The target was a bacterial N-acetyltransferase domain-containing protein.

Target sequence: MKLRAANLNDLESLNDLMFQLHDEHHLQSPQYFKTADEIEQEKSIARYLDNPECLVFVATIDDQIIGFITGHFCELISTVSKPVQMGSIDELYVVVDYRNKGVAERLCQRIEQTFTDYGVTEMFVEVWDVNRSANCLYQKLGFVSHINWLRKPIGDK

Starting minibinder sequence: MKYRKTIQVFKEGEDKPVSTFSFVREEADDEEGLPIFFVVSTDNGQHEVDIKLPKLGESREVTVDLPSDNGPLPIRIRVELEEVN

Modelled complex:
Amino acid sequence: MKLRAANLNDLESLNDLMFQLHDEHHLQSPQYFKTADEIEQEKSIARYLDNPECLVFVATIDDQIIGFITGHFCELISTVSKPVQMGSIDELYVVVDYRNKGVAERLCQRIEQTFTDYGVTEMFVEVWDVNRSANCLYQKLGFVSHINWLRKPIGDK
Amino acid sequence: MKYRKTIQVFKEGEDKPVSTFSFVREEADDEEGLPIFFVVSTDNGQHEVDIKLPKLGESREVTVDLPSDNGPLPIRIRVELEEVN
């Protein structure tokens, strides 16, 4: 298995994996997530690859992409807290056949190393509560809860 | 003491960087001469580049030829470490 930065030759494969990621989220919780078709109409990995503030790494076996991670450099600004310069993990996906084999962990470590090399001292990731495997992975990697977004259904149904 | 790590990426022959990253840290915990890795975007993707970390108060620069649609693109990368008040 090899880890590397993404290039334009990866674009079709990445778009396919991005579709699978969003489709999986929608099938798991359709009341919360848009369909993969809706997201694809509004989002382009090609523009993400062109942004110098964005990072895209792929994991490959025999030149086939089996997983990817995206992230970006950002500054957390709030009216009530001090600004924090951060690295954000945005998306993480591993194809089903290669799950639970350390691929996601290696992708996270790769992007963390790049953030560290730039001088970033904090990372964050937004994880949906229903995504237990991602929550377990990030806890294992040393992430701790920062902000909780709580919801309560209301009304008669 | 605090120090600032600044990373600048330049196209060939240009003095104005196309991208700049700057981060302040409470103490220097990086060892001089160790490779640090960056990612540079071109019109055909993202490319991994390394440069050896300079000494505090110094800068280091590397020029690399990166793939692009119009052949190799020379890119200059500068890393600077400076003490800040």

Every structure and outcome below reflects a computational prediction of the interface, and none was measured in a laboratory.

## Step 1: K5L, I7V, F23Y and V24E

Once K5L, I7V, F23Y and V24E were introduced, the binder was predicted to hold the target far more loosely. In the starting design, binder Lys5 hydrogen-bonded to the backbone of target Asp117, and binder Ile7 rested on target Tyr118. Binder Phe23 lay against target Phe73, Gln85, Tyr118, Gly119 and Val120, while binder Val24 had no consistent partner.

Leucine cannot form a side-chain hydrogen bond, and tyrosine may have brought a hydroxyl into a largely nonpolar patch. The variant could not be placed reliably, however, and no single mutation could be blamed. The starting design remained the incumbent, the best design so far.

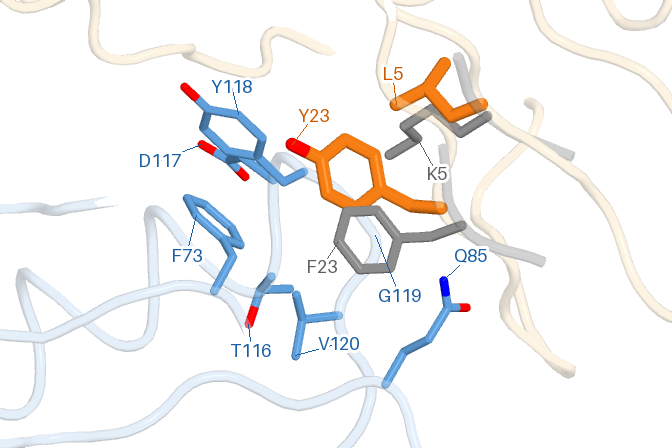
F23Y and K5L overlaid on the earlier pose near target Phe73, Asp117 and Tyr118, with old side chains in gray, new ones in orange and target residues in blue. Dashes in these pictures mark polar contacts in a single prediction; the text goes by what most predictions agree on, which may be fewer bonds.

## Step 2: I7T, I36M and Q46I

With I7T, I36M and Q46I, predicted affinity fell far below that of the incumbent, which was kept. Binder Ile7 and Ile36 had touched target Tyr118 and Asp117, respectively. Binder Gln46 had paired its backbone with that of target Ala6, lain against target Leu49 and Leu55, and hydrogen-bonded to the backbone of target Cys54 and Val56.

A glutamine amide can both donate and accept hydrogen bonds, whereas an isoleucine side chain can do neither. That loss was a plausible cause, although two other mutations accompanied it and no dependable complex emerged.

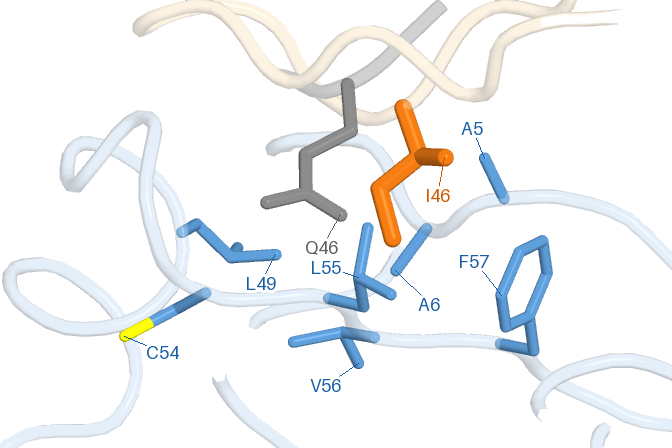
Q46I overlaid on the earlier pose among target Ala6, Leu49, Cys54, Leu55 and Val56.

## Step 3: I36V, F38Y and E48N

Relative to the incumbent, the variant carrying I36V, F38Y and E48N was expected to bind far worse, and it was set aside. Binder Ile36 and Phe38 had leaned on target Asp117 and Tyr118. Binder Glu48 had touched target Ala5, hydrogen-bonded to its backbone and formed a salt bridge with target Arg110. Neutral asparagine could not preserve that charge pairing, but its share of the decline was unknown, as was the variant's position on the target.

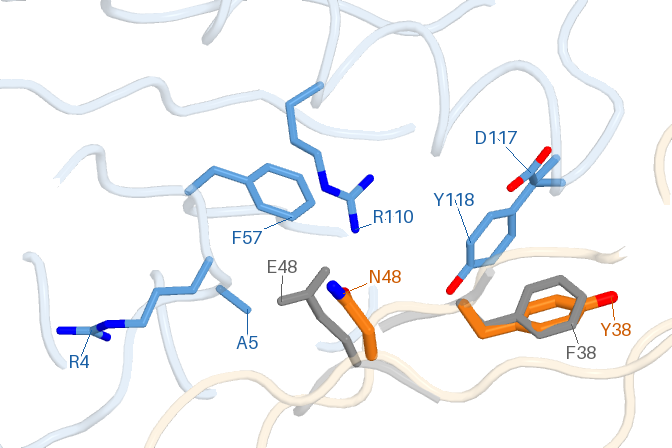
E48N and F38Y overlaid on the earlier pose near target Ala5, Arg110 and Tyr118.

## Step 4: K5H

K5H was assessed alone, and the computed verdict was strongly detrimental. No trustworthy arrangement replaced the one in which binder Lys5 reached the backbone of target Asp117. Lysine carries a charged donor on a long, flexible chain, well suited to a backbone carbonyl. Histidine is shorter, stiffer and usually neutral, so it may have failed to reach that partner. Lys5 stayed.

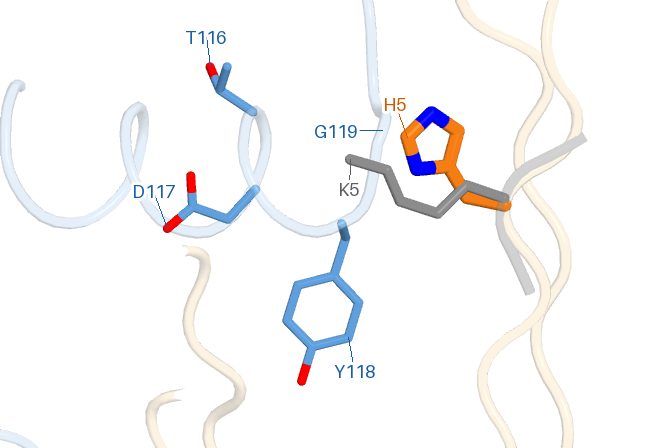
K5H overlaid on the earlier pose beside target Asp117 and Tyr118.

## Step 5: F38L

Once F38L was in place, the binder was predicted to hold the target far more tightly. Binder residue 38, on the third strand, lay against target Tyr118 both before and after, so the contacts alone did not explain the gain. Leucine is hydrophobic but less bulky than phenylalanine, and it may have fitted more comfortably beside the target's ring. This variant became the incumbent.

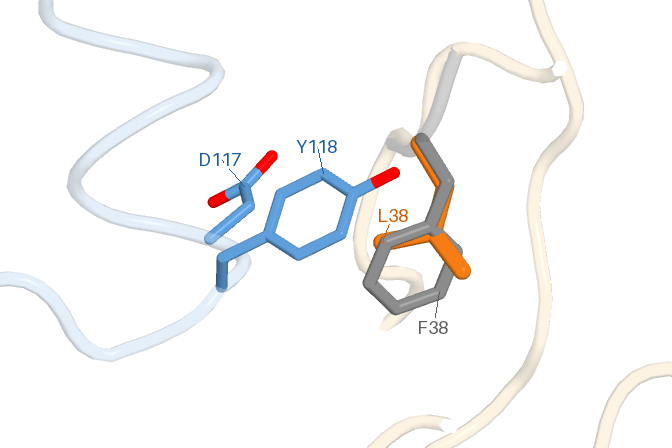
F38L beside target Asp117 and Tyr118.

## Step 6: I7F, R25T, I36H and L38I

With I7F, R25T, I36H and L38I, modelled affinity diminished sharply, and the incumbent stood. Binder Ile7 and Leu38 had both met target Tyr118, binder Ile36 had met target Asp117, and binder Arg25 had lain along target Gly119 and Thr121. Reshaping so much around one short target segment may have spoiled the fit, but there was no reliable complex to confirm this.

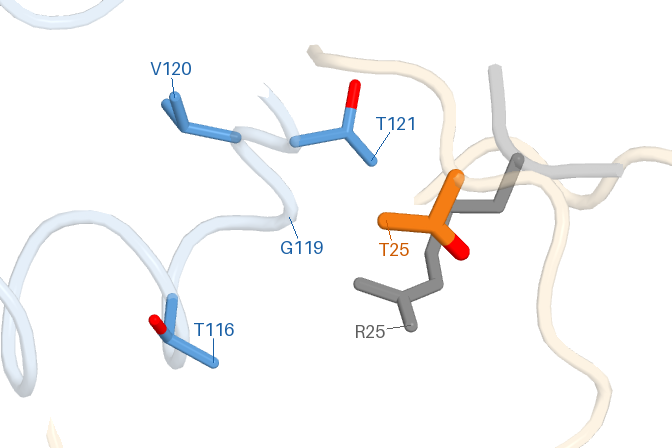
R25T overlaid on the earlier pose near target Gly119 and Thr121.

## Step 7: E48S

Relative to the incumbent, the E48S variant was predicted to bind far worse. Its placement became uncertain, whereas binder Glu48, on the fourth strand, had engaged both target Ala5 and target Arg110. Serine lacks the reach and charge of glutamate, as did the asparagine of step 3. This single mutation suggested that one or both properties mattered, and Glu48 was kept.

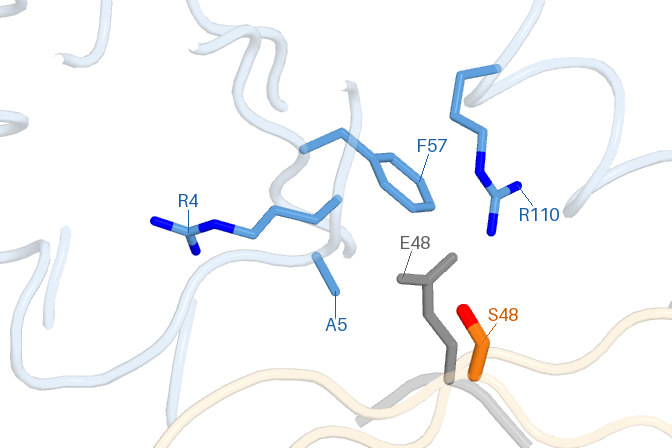
E48S overlaid on the earlier pose near target Ala5 and Arg110.

## Step 8: I7W

I7W was evaluated next, and the prediction was strongly unfavorable. Like Ile7, binder Trp7 rested on target Tyr118, and it even added a hydrogen bond to that residue's backbone. The contacts therefore did not account for the loss, though the large indole may have crowded its neighbors. An extra hydrogen bond was no guarantee of a better design, and Ile7 remained.

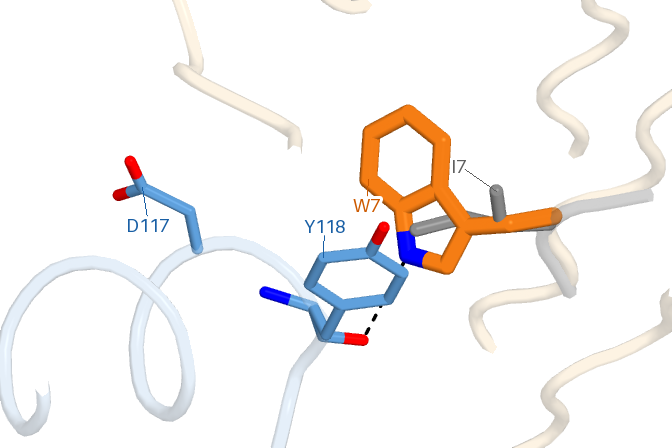
I7W beside target Asp117 and Tyr118.

## Step 9: A28P, F37L, D50E and D69S

Once A28P, F37L, D50E and D69S were made, the binder was expected to hold the target more tightly. Binder residue 37 hydrogen-bonded to target Asp117 through its own backbone, and leucine preserved that bond. Binder positions 28 and 69, in loops, and 50, on the fourth strand, had no persistent target contact in either design. The benefit may have been indirect, perhaps through the binder's fold, and could not be assigned to one mutation. All four were carried forward.

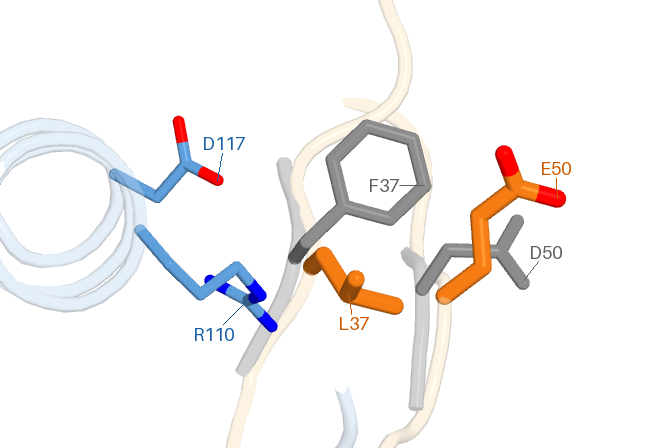
F37L and D50E with target Arg110 and Asp117.

## Step 10: F23K, D29S and V39K

With F23K, D29S and V39K, predicted affinity dropped steeply, leaving the incumbent unchanged. Binder Val39 had nestled against target Leu55 and Phe57 while its backbone hydrogen-bonded to target Tyr118. Binder Phe23 had covered the patch around target Phe73 and Val120, whereas binder Asp29, in a loop, had no regular partner.

Burying a charge without a counter-charge is costly, so lysine probably suited neither hydrophobic site. The variant had no well-defined binding mode in which to check this.

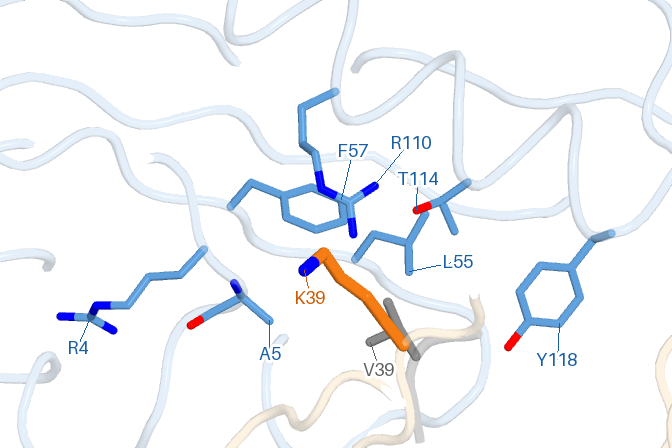
V39K overlaid on the earlier pose near target Leu55, Phe57 and Tyr118.

## Step 11: S19T, F21S and F23R

Relative to the incumbent, the combination of S19T, F21S and F23R was computed to bind far worse, and it was dropped. All three mutations lay on the binder's second strand. There Ser19 had touched target Pro52, and binder Phe21 had met target Glu53, Phe73 and Tyr118, sharing Phe73 with binder Phe23. Exchanging both rings for polar side chains plausibly dismantled an aromatic cluster, although the new contacts could not be established.

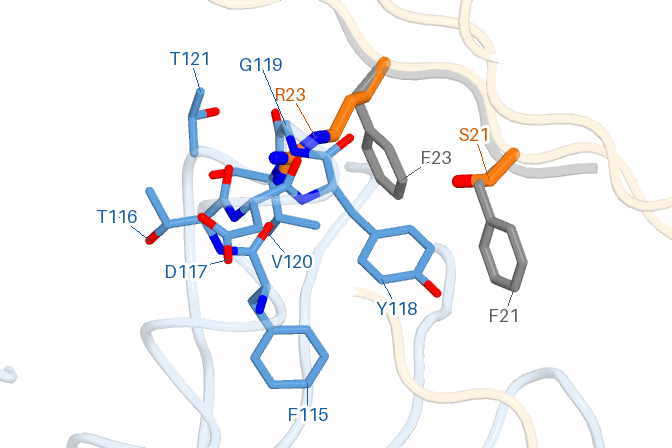
F23R and F21S overlaid on the earlier pose near target Tyr118, Gly119 and Val120.

## Step 12: V39W

V39W was assessed by itself, and the modelled effect was severely detrimental. Binder Val39 had fitted against target Leu55 and Phe57, but the tryptophan variant found no convincing position. Because tryptophan is also hydrophobic, nonpolar character alone appeared insufficient. Together with step 10, this suggested a site that needed a compact, uncharged side chain. Val39 stayed.

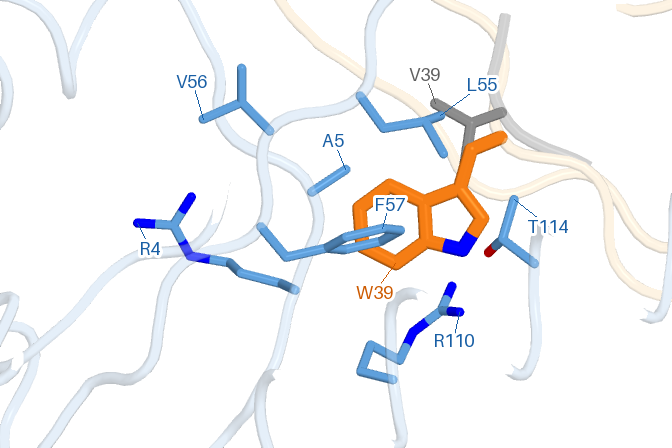
V39W overlaid on the earlier pose near target Leu55 and Phe57.

## Step 13: L34T, L37T and E58S

Once L34T, L37T and E58S were introduced, the binder was predicted to grip the target more tightly. Binder Thr37 kept the backbone hydrogen bond to target Asp117, and binder positions 34 and 58 made no lasting target contact before or after. The contacts again left the gain unexplained. Threonine favors β-strands and tolerates solvent, so it may have steadied the third strand, but no mutation was tested separately. All three entered the incumbent.

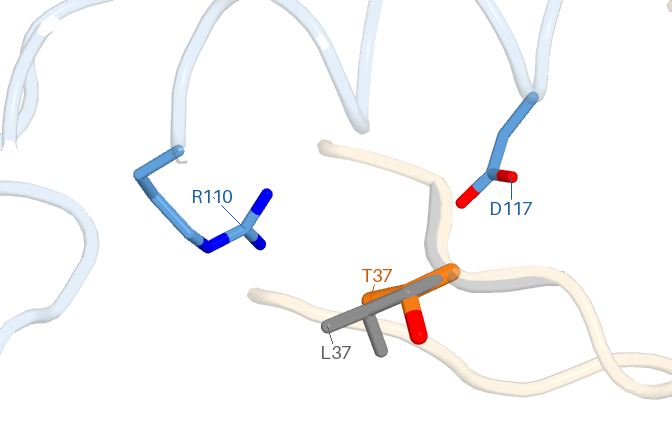
L37T with target Arg110 and Asp117.

## Step 14: L38V

With L38V, predicted affinity stayed about level with the incumbent's. Binder Val38 only grazed target Tyr118, against which leucine had rested, and binder Val39 lost its contact with target Phe57. These losses carried no evident cost. Read alongside step 5, the result suggested that avoiding aromatic bulk at position 38 mattered more than maximizing contact. Leu38 was retained.

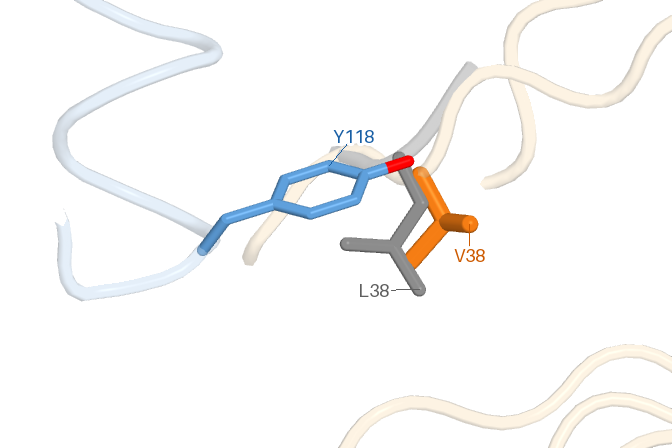
L38V beside target Tyr118.

## Step 15: F21M, F23Y and V39K

Relative to the incumbent, the variant with F21M, F23Y and V39K was expected to bind far worse, and it was not kept. Binder Phe21 and Phe23 had both lain against target Phe73, and their replacements were milder than in step 11. Lysine, however, again replaced binder Val39 beside target Leu55 and Phe57. That charge was a reasonable suspect, but V39K was never tested alone, and the variant yielded no credible complex.

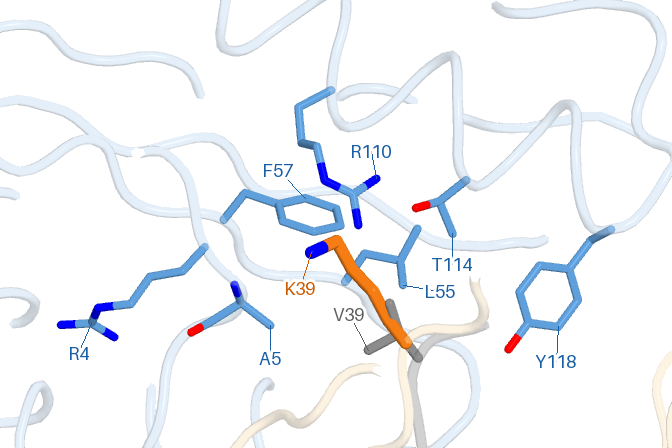
V39K overlaid on the earlier pose among target Leu55, Phe57, Arg110 and Tyr118.

## Step 16: T37H

T37H was evaluated, and the computed verdict was essentially neutral. Binder His37 kept the backbone hydrogen bond to target Asp117, although binder Ser41 lost its bond to the backbone of target Leu49. Phenylalanine, leucine, threonine and histidine had all supported the bond at position 37, as might be expected of a main-chain interaction. Thr37 stayed.

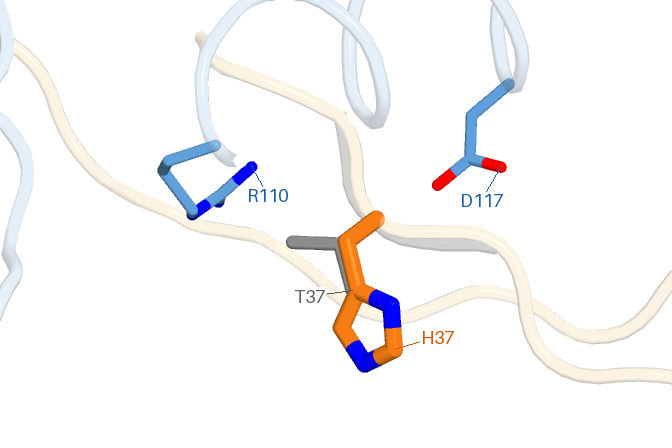
T37H with target Arg110 and Asp117.

## The resulting design

The best design was the incumbent from step 13, which was predicted to bind far better than the start. It differed from the starting sequence by A28P, L34T, F37T, F38L, D50E, E58S and D69S.

Final sequence: MKYRKTIQVFKEGEDKPVSTFSFVREEPDDEEGTPITLVVSTDNGQHEVEIKLPKLGSSREVTVDLPSSNGPLPIRIRVELEEVN

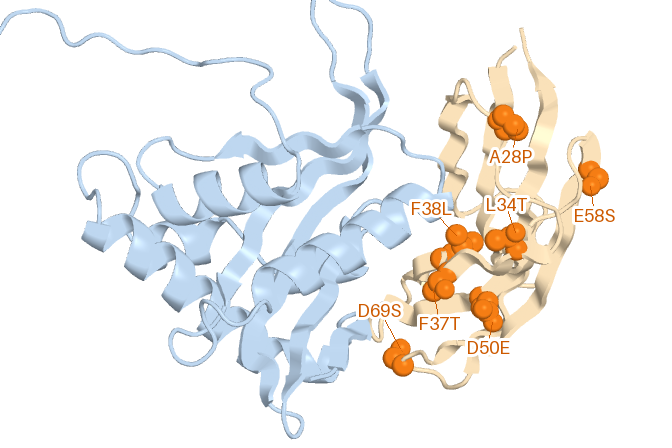
The whole final complex, with the target in pale blue, the binder in pale orange and side chains that differ from the start as orange spheres.

## What the target asked of a binder

The predictions favored closely fitted hydrophobic side chains. Binder Ile7, Phe21 and Leu38 gathered around target Tyr118, with leucine or valine preferred to phenylalanine at position 38. Binder Phe21 and Phe23 covered target Phe73, although the case for these rings rested on combined mutations. Target Leu55 and Phe57 were best served by the compact binder Val39.

The predictions also favored long polar side chains: binder Lys5 for the backbone of target Asp117, binder Glu48 for target Ala5 and Arg110, and, less certainly, binder Gln46 for the backbone of target Cys54 and Val56. Main-chain hydrogen bonds from binder residues 22, 37, 39, 44 and 46 supported the final interface, and position 37 accepted varied side chains.

The clearest choices to avoid were tryptophan at binder positions 7 and 39 and shorter, neutral replacements for Lys5 or Glu48. Variants with a positive charge at binder position 23 or 39 also fared poorly in the predictions, though always in the company of other mutations.